Tuning a nanobody against a PepSY propeptide

The starting design is a nanobody that sits against a helix of its target and reaches over to a neighbouring loop. The target is the protein annotated as propeptide PepSY and peptidase M4 from Ancylobacter, possibly just one domain of it.

Target sequence: MTRTTSIPASFLASLLALAFLSTPLSAQATIGIDEALTIARAQGMTVVAKLEHEHEKGVSKWEAEGLGADGKKMEIEIDAVSGKILKKDVK

Starting nanobody: QVQLAESGGGLVQPGGSLRLSCSASGGISSIRLVGWYRQAPGKQRELVASILLFSGGRTNYADSVKGRFTISRDNVEKRVYLEMNNLKPEDTAVYYCNAKNALDDYWGQGTQVTVSS

Predicted starting complex, target first:
């Protein structure tokens, strides 16, 4: 048979190279002010007096200060990537 | 205007399971967080579970339901579910769907869950 269909070695290397293709590092967008306000309100902060975004030593967070429904002062820190509550103080 | 509708409530024996569904219509693109709340007669409404509609969909649960209840969402159908397993009589309440954005809360009309032998 004069037609030989062989898989070239470069095709096998390409399949292995696909296994080693680096996926881009997951760039997680930081949450915005709308999302931070939503989280703070969900934690019981009915009046949001202050909301600040801070980025220190590779940590990005939202700091919210305000009042709960009972009028007590609240302070909340929110991880700006995950939305996790890092700190919640009620005074 | 966002409108919410709950379904899936009912009567079940202790140890049983139910799945609640919350559907939304209207201007839902602004919604950032969906939660399930419950209220038993004579008690204050309490958070049961919530899910962020951003940032990978982080969930949160009341201690009393952790390990038994699961909140999830279906972005295609625009629904949020509460799967309730190993139900106990103390889970008896009206369950409400809540949707939040930066400024507003929207509430469904509620669905009754009764856990009784």
């Amino acid at each position: 048979m004069t037609r030989t269909t062989s898989i070239p070695a470069s095709f096998l290397a390409s399949l292995l190279a696909l296994a080693f293709l680096s996926t881009p590092l997951s760039a997680q967008a930081t949450i915005g002010i709308d999302e931070a306000l939503t989280i703070a309100r969900a934690q019981g902060m009915t009046v949001v007096a202050k909301l600040e975004h801070e980025h220190e030593k590779g940590v990005s967070k939202w700091e919210a200060e305000g009042l709960g429904a009972d009028g007590k002062k609240m302070e909340i820190e929110i991880d700006a990537v995950s939305g996790k509550i890092l700190k919640k103080d009620v005074k | 205007q966002v409108q919410l509708a709950e379904s899936g409530g009912g009567l079940v024996q202790p140890g049983g399971s139910l799945r609640l569904s919350c559907s939304a219509s209207g201007g839902i693109s602004s919604i950032r967080l969906v939660g399930w709340y419950r209220q038993a007669p004579g008690k204050q409404r309490e958070l049961v579970a919530s899910i962020l509609l951003f940032s990978g969909g982080r969930t949160n649960y009341a201690d009393s339901v952790k390990g038994r209840f699961t909140i999830s969402r279906d972005n295609v159908e625009k629904r949020v579910y509460l799967e309730m397993n190993n139900l106990k009589p103390e889970d008896t309440a009206v369950y409400y769907c809540n949707a939040k954005n930066a400024l507003d809360d929207y509430w469904g009309q509620g669905t009754q869950v009764t856990v009784s032998s």

Residues are numbered sequentially along each chain, not by an antibody scheme. All structures and outcomes here come from structure prediction, and real binding may differ.

In CDR1, the binder's Arg32 forms a salt bridge with the target's Glu35 and lies against Thr38. In CDR2, Leu52 touches the target's Ile39, Phe54 covers Ile31, Glu35 and Ile39, Ser55 hydrogen-bonds to the Val81 backbone, and Arg58 rests on Lys84. In CDR3, Lys100 meets the target's Ala42, Ala102 touches Asp34 and Leu37, the backbone of Asn101 and Ala102 hydrogen-bonds to the helix, and Asp105 pairs with Arg41. Each step makes substitutions in the incumbent, the best design so far, and is compared with it.

The first step combines R58W and D105V, and computed binding goes down sharply. The variant has no reliable placement on the target. Valine cannot replace the salt bridge from Asp105 to the target's Arg41, and tryptophan adds bulk beside the target's Lys84. Either could be responsible, and neither is kept.

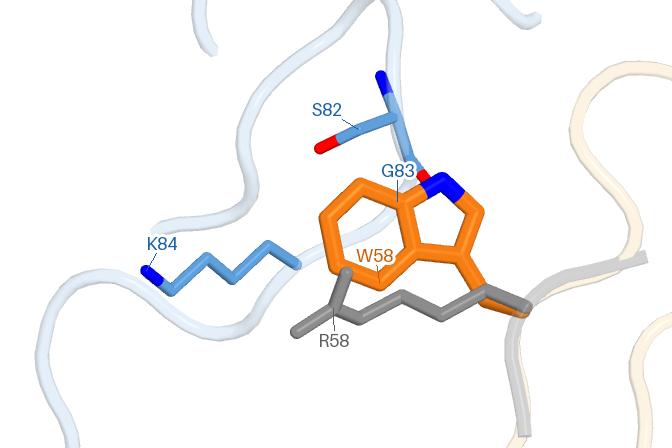
R58W near the target's Ser82, Gly83 and Lys84, with the variant laid onto the earlier pose, the old side chain gray, the new one orange and target residues blue. Only one of the repeated predictions is pictured each time, with dashes for its possible hydrogen bonds; only those that persist from model to model count as bonds in the text.

With R58I and D104T, computed binding goes up. Ile58 still meets the target's Lys84 and adds Ser82, while position 104 only grazes Arg41 before and after. Removing a positive charge beside a lysine plausibly helps, though the two substitutions are not separated. This variant becomes the incumbent.

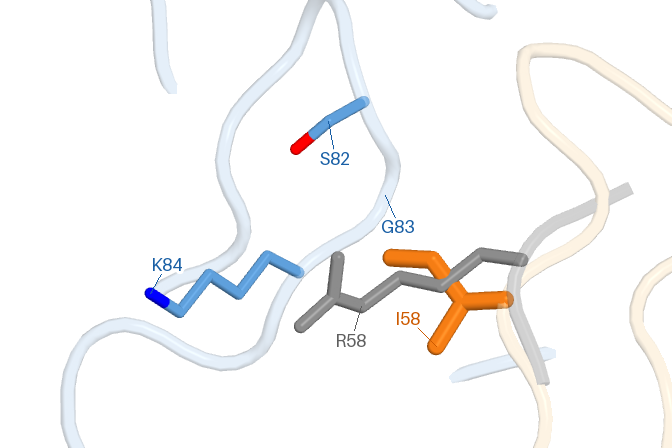
R58I beside the target's Ser82, Gly83 and Lys84.

R32H and L52F together send computed binding far down, leaving no dependable pose. Histidine is shorter than arginine and mostly neutral, so it is a poor partner for the target's Glu35. Phenylalanine may also crowd the space where Leu52 meets the target's Ile39. Both are dropped.

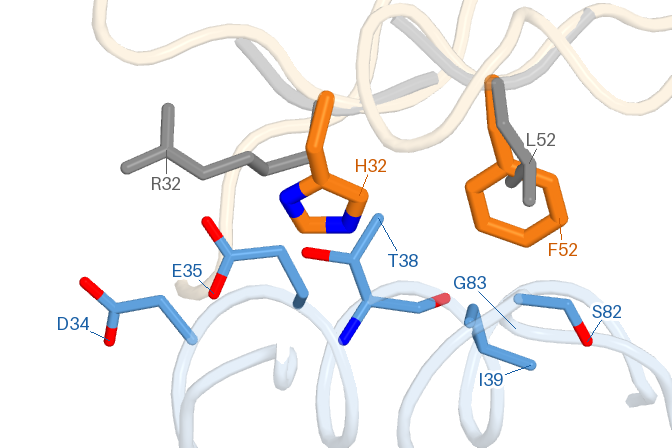
R32H and L52F, laid onto the earlier pose, with the target's Asp34, Glu35, Thr38, Ile39, Ser82 and Gly83.

Next comes D105E, and computed binding goes down steeply. The model no longer settles on a complex, although glutamate keeps the charge that pairs with the target's Arg41. The extra methylene may misplace the carboxylate or disturb the shape of CDR3. Charge alone is evidently not enough, and Asp105 stays.

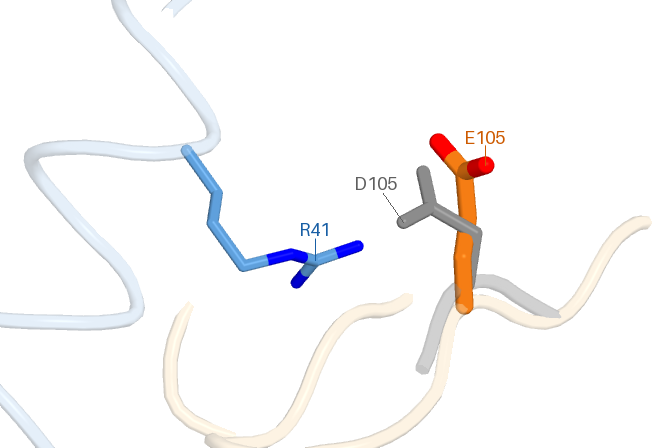
D105E near the target's Arg41, laid onto the earlier pose.

The pair L52I and L103I raises computed binding. Ile52 keeps the hydrophobic contact with the target's Ile39, and position 103, previously just brushing Arg41, now hydrogen-bonds to it through the backbone. The binder's Leu33 gains the target's Ala42, while Ile58 loses Lys84. Branching close to the backbone may seat the loops better, but credit cannot be divided. Both substitutions enter the incumbent.

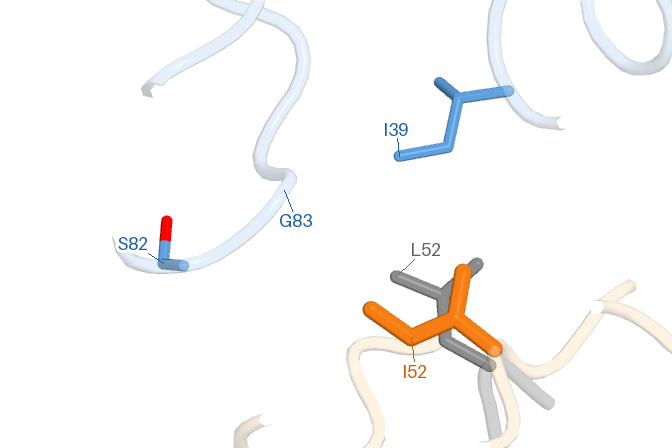
L52I with the target's Ile39, Ser82 and Gly83.

For L33M with F54Y, computed binding goes down by a wide margin, and the pose becomes uncertain. Tyrosine brings a hydroxyl to the largely nonpolar patch that Phe54 covers, including the target's Ile31 and Ile39. Methionine puts a longer, more flexible chain at the contact with Ala42. Either may be costly, and the incumbent stands.

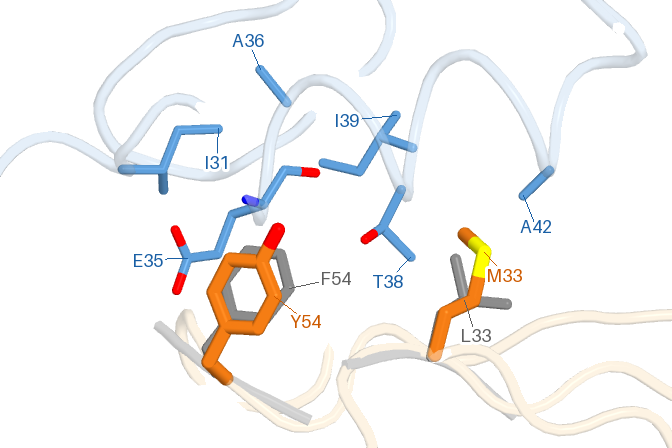
F54Y and L33M, laid onto the earlier pose, with the target's Ile31, Glu35, Ala36, Thr38, Ile39 and Ala42.

Under I52L and K100M, computed binding drops heavily. The contacts do not explain it: Leu52 still touches the target's Ile39 and adds Gly83, and Met100 lies against Arg41 and Ala42 as the lysine does. Since earlier incumbents carry Leu52, the lost amine at 100 is a suspect, though unproven. Neither is adopted.

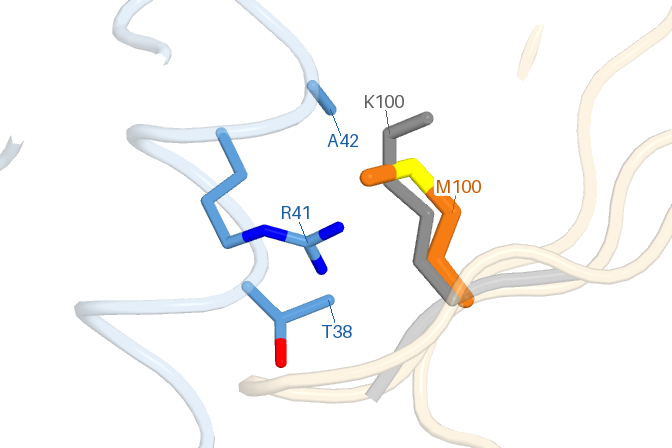
K100M beside the target's Thr38, Arg41 and Ala42.

S55H alone takes computed binding a long way down. Ser55 hydrogen-bonds to the target's Val81 backbone and touches Ser82, whereas histidine bonds to the Ala29 backbone and leans on Ile31. The binder's Phe54 loses the target's Ile39, which Leu33 picks up. The ring seems too large for the serine's niche, so Ser55 remains.

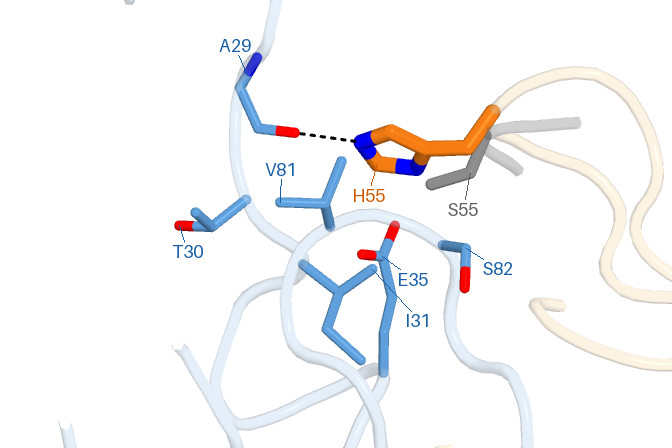
S55H among the target's Ala29, Thr30, Ile31, Glu35, Val81 and Ser82.

When F54W accompanies K100F, computed binding goes down. The nanobody shifts: Trp54 trades the target's Ile31 for Thr38, and Phe100 trades Ala42 for Leu37. The binder's Leu33 reaches Arg41, and its framework Tyr37 reaches the target's Thr46 and Ala69. However, Arg32 no longer lies against Glu35 and Thr38, and Ser55 loses its bond to Val81. The larger rings apparently gain new contacts at the expense of better ones, and the variant is set aside.

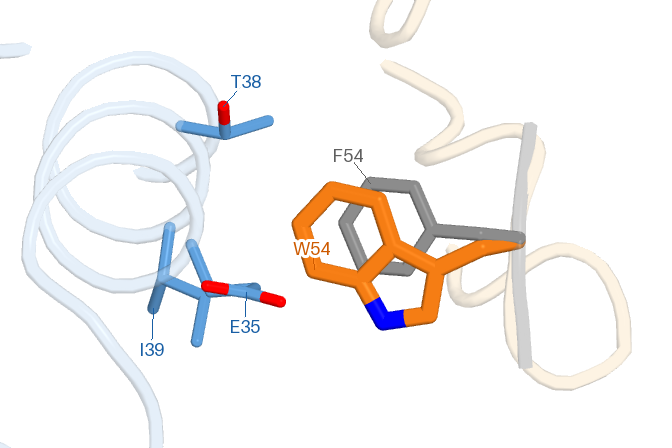
F54W with the target's Glu35, Thr38 and Ile39, the old binder laid onto the new pose.

The single substitution I58Y makes computed binding go up. Isoleucine touches the target's Ser82, while tyrosine lies along Gly83 and Lys84. A flat ring probably suits the exposed glycine backbone and the lysine's hydrocarbon stem, without bringing a repelling charge. Tyr58 joins the incumbent.

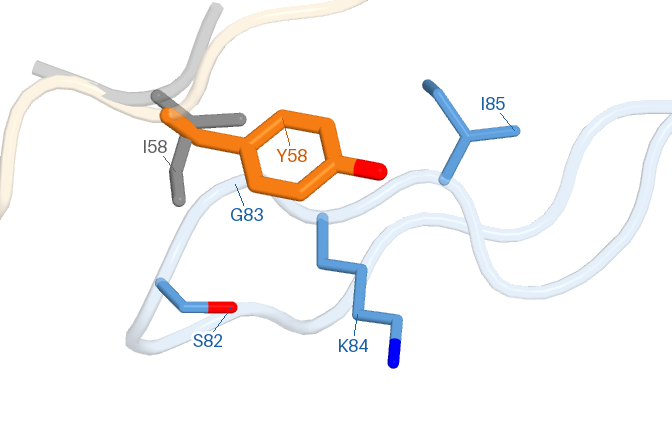
I58Y beside the target's Ser82, Gly83, Lys84 and Ile85.

I103A leaves computed binding about level. In this comparison both residues only skim the target's Arg41, so the side chain seems to contribute little. The incumbent keeps Ile103.

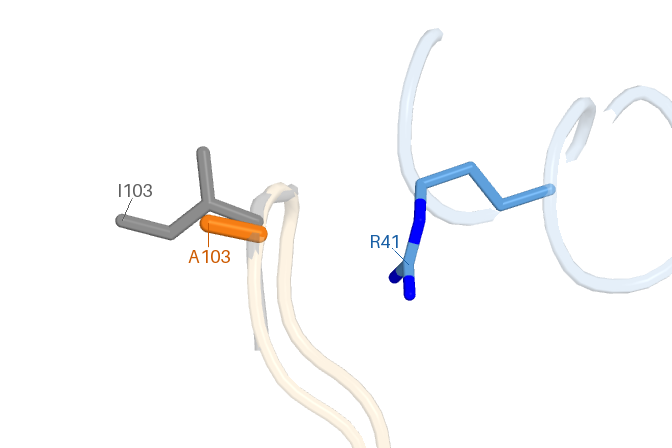
I103A near the target's Arg41.

After A102H, computed binding is essentially unchanged. Histidine preserves the contacts with the target's Asp34 and Leu37 and the backbone hydrogen bond to Thr38. The binder's Ile103 gains a backbone bond to Arg41, while Asn101 loses its bond to Thr38. There appears to be room for a ring but no reward for it, and Ala102 is retained.

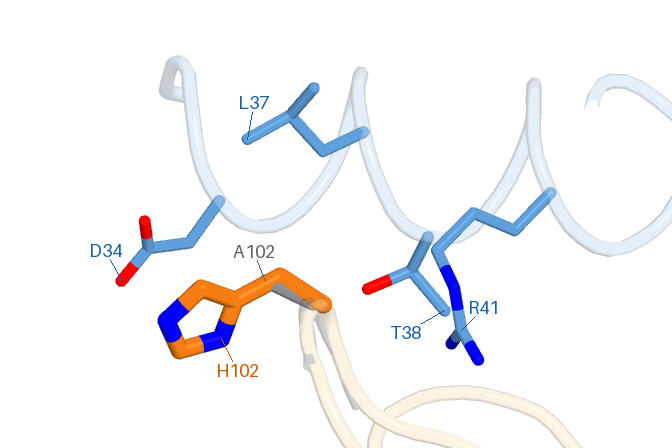
A102H with the target's Asp34, Leu37, Thr38 and Arg41.

Combining L33R and D105F drives computed binding far down, with no convincing pose. Arginine places a charge where Leu33 rests on the target's Thr38 and Ala42, close to the positive Arg41, and phenylalanine removes the salt bridge to that arginine. The Asp105 substitution may well suffice, so this says little about position 33. Both are discarded.

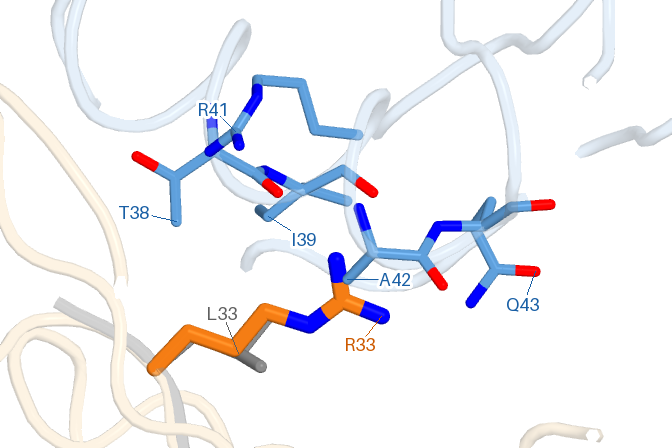
L33R, laid onto the earlier pose, with the target's Thr38, Ile39, Arg41, Ala42 and Gln43.

Y58R with K100A lowers computed binding greatly, and the model cannot place the nanobody with confidence. Arginine restores a positive charge beside the target's Lys84, and alanine removes the long chain spanning Thr38, Arg41 and Ala42. The starting design docks with Arg58, which casts suspicion on K100A without isolating it. The incumbent is unchanged.

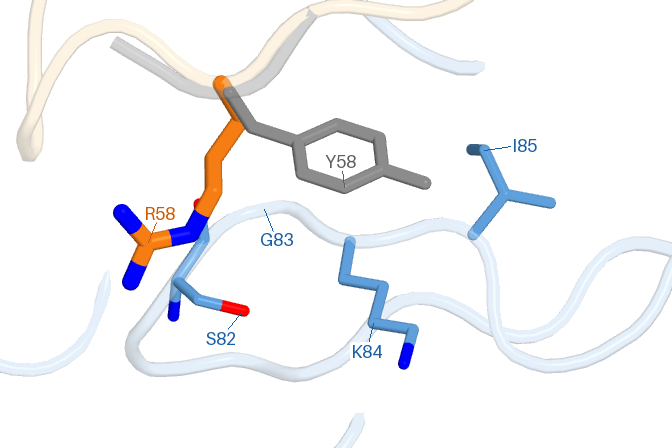
Y58R, laid onto the earlier pose, with the target's Ser82, Gly83, Lys84 and Ile85.

With N101Q and A102I, computed binding goes down. Gln101 keeps the backbone hydrogen bonds to the target's Thr38 and Arg41, but Ile102 loses Leu37 and moves its backbone bond from Thr38 to Arg41. Because histidine is tolerated at 102, branching is a likelier problem than size, and the glutamine may also contribute. Neither is carried forward.

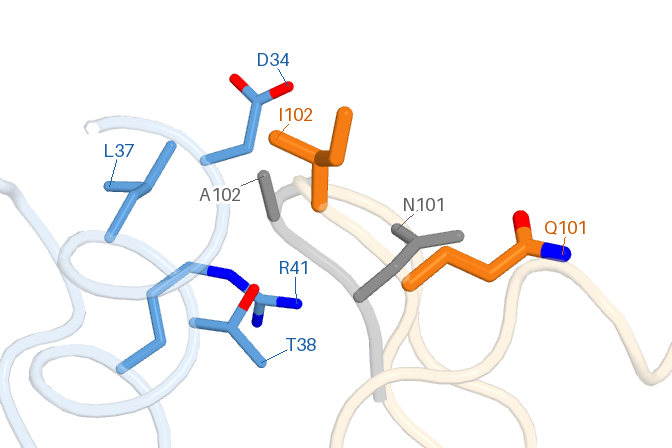
A102I and N101Q with the target's Asp34, Leu37, Thr38 and Arg41.

I52T brings computed binding down. The smaller, polar threonine has no steady hold on the target, giving up the contact with Ile39. The binder's Leu33 also loses the target's Thr38, and Lys100 loses Arg41. Hydrophobic filling here seems to support the neighbouring contacts, and Ile52 stays.

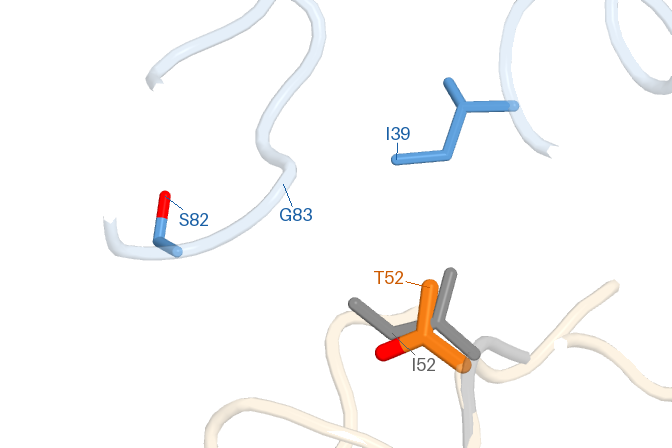
I52T with the target's Ile39, Ser82 and Gly83.

The best design overall carries L52I, R58Y, L103I and D104T. Its computed binding is far above that of the start, and its predicted interface is moderately confident.

Final nanobody: QVQLAESGGGLVQPGGSLRLSCSASGGISSIRLVGWYRQAPGKQRELVASIILFSGGYTNYADSVKGRFTISRDNVEKRVYLEMNNLKPEDTAVYYCNAKNAITDYWGQGTQVTVSS

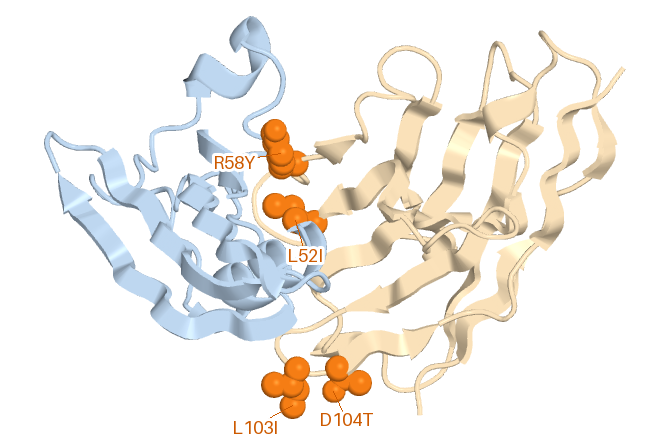
The final complex, with the target pale blue, the binder pale orange and side chains that differ from the start as orange spheres.

The predictions favor a binder that covers the target's helix with compact hydrophobic side chains and meets its charges precisely. That means isoleucine at 52 and phenylalanine at 54 over the target's Ile39, a small serine at 55 for the Val81 backbone, tyrosine at 58 along Gly83 and Lys84, and aspartate at 105 for Arg41. They also favor keeping the binder's Arg32 opposite Glu35, and Leu33 and Lys100 over Thr38 and Ala42, although these are only ever changed in pairs. Positions 101 and 102 supply backbone hydrogen bonds to the helix, with alanine or histidine acceptable at 102, while the side chain at 103 matters little. The changes to avoid are a small polar residue at 52, bulk at 55, even a conservative replacement of Asp105 and, less certainly, a larger ring at 54 or a positive charge at 58.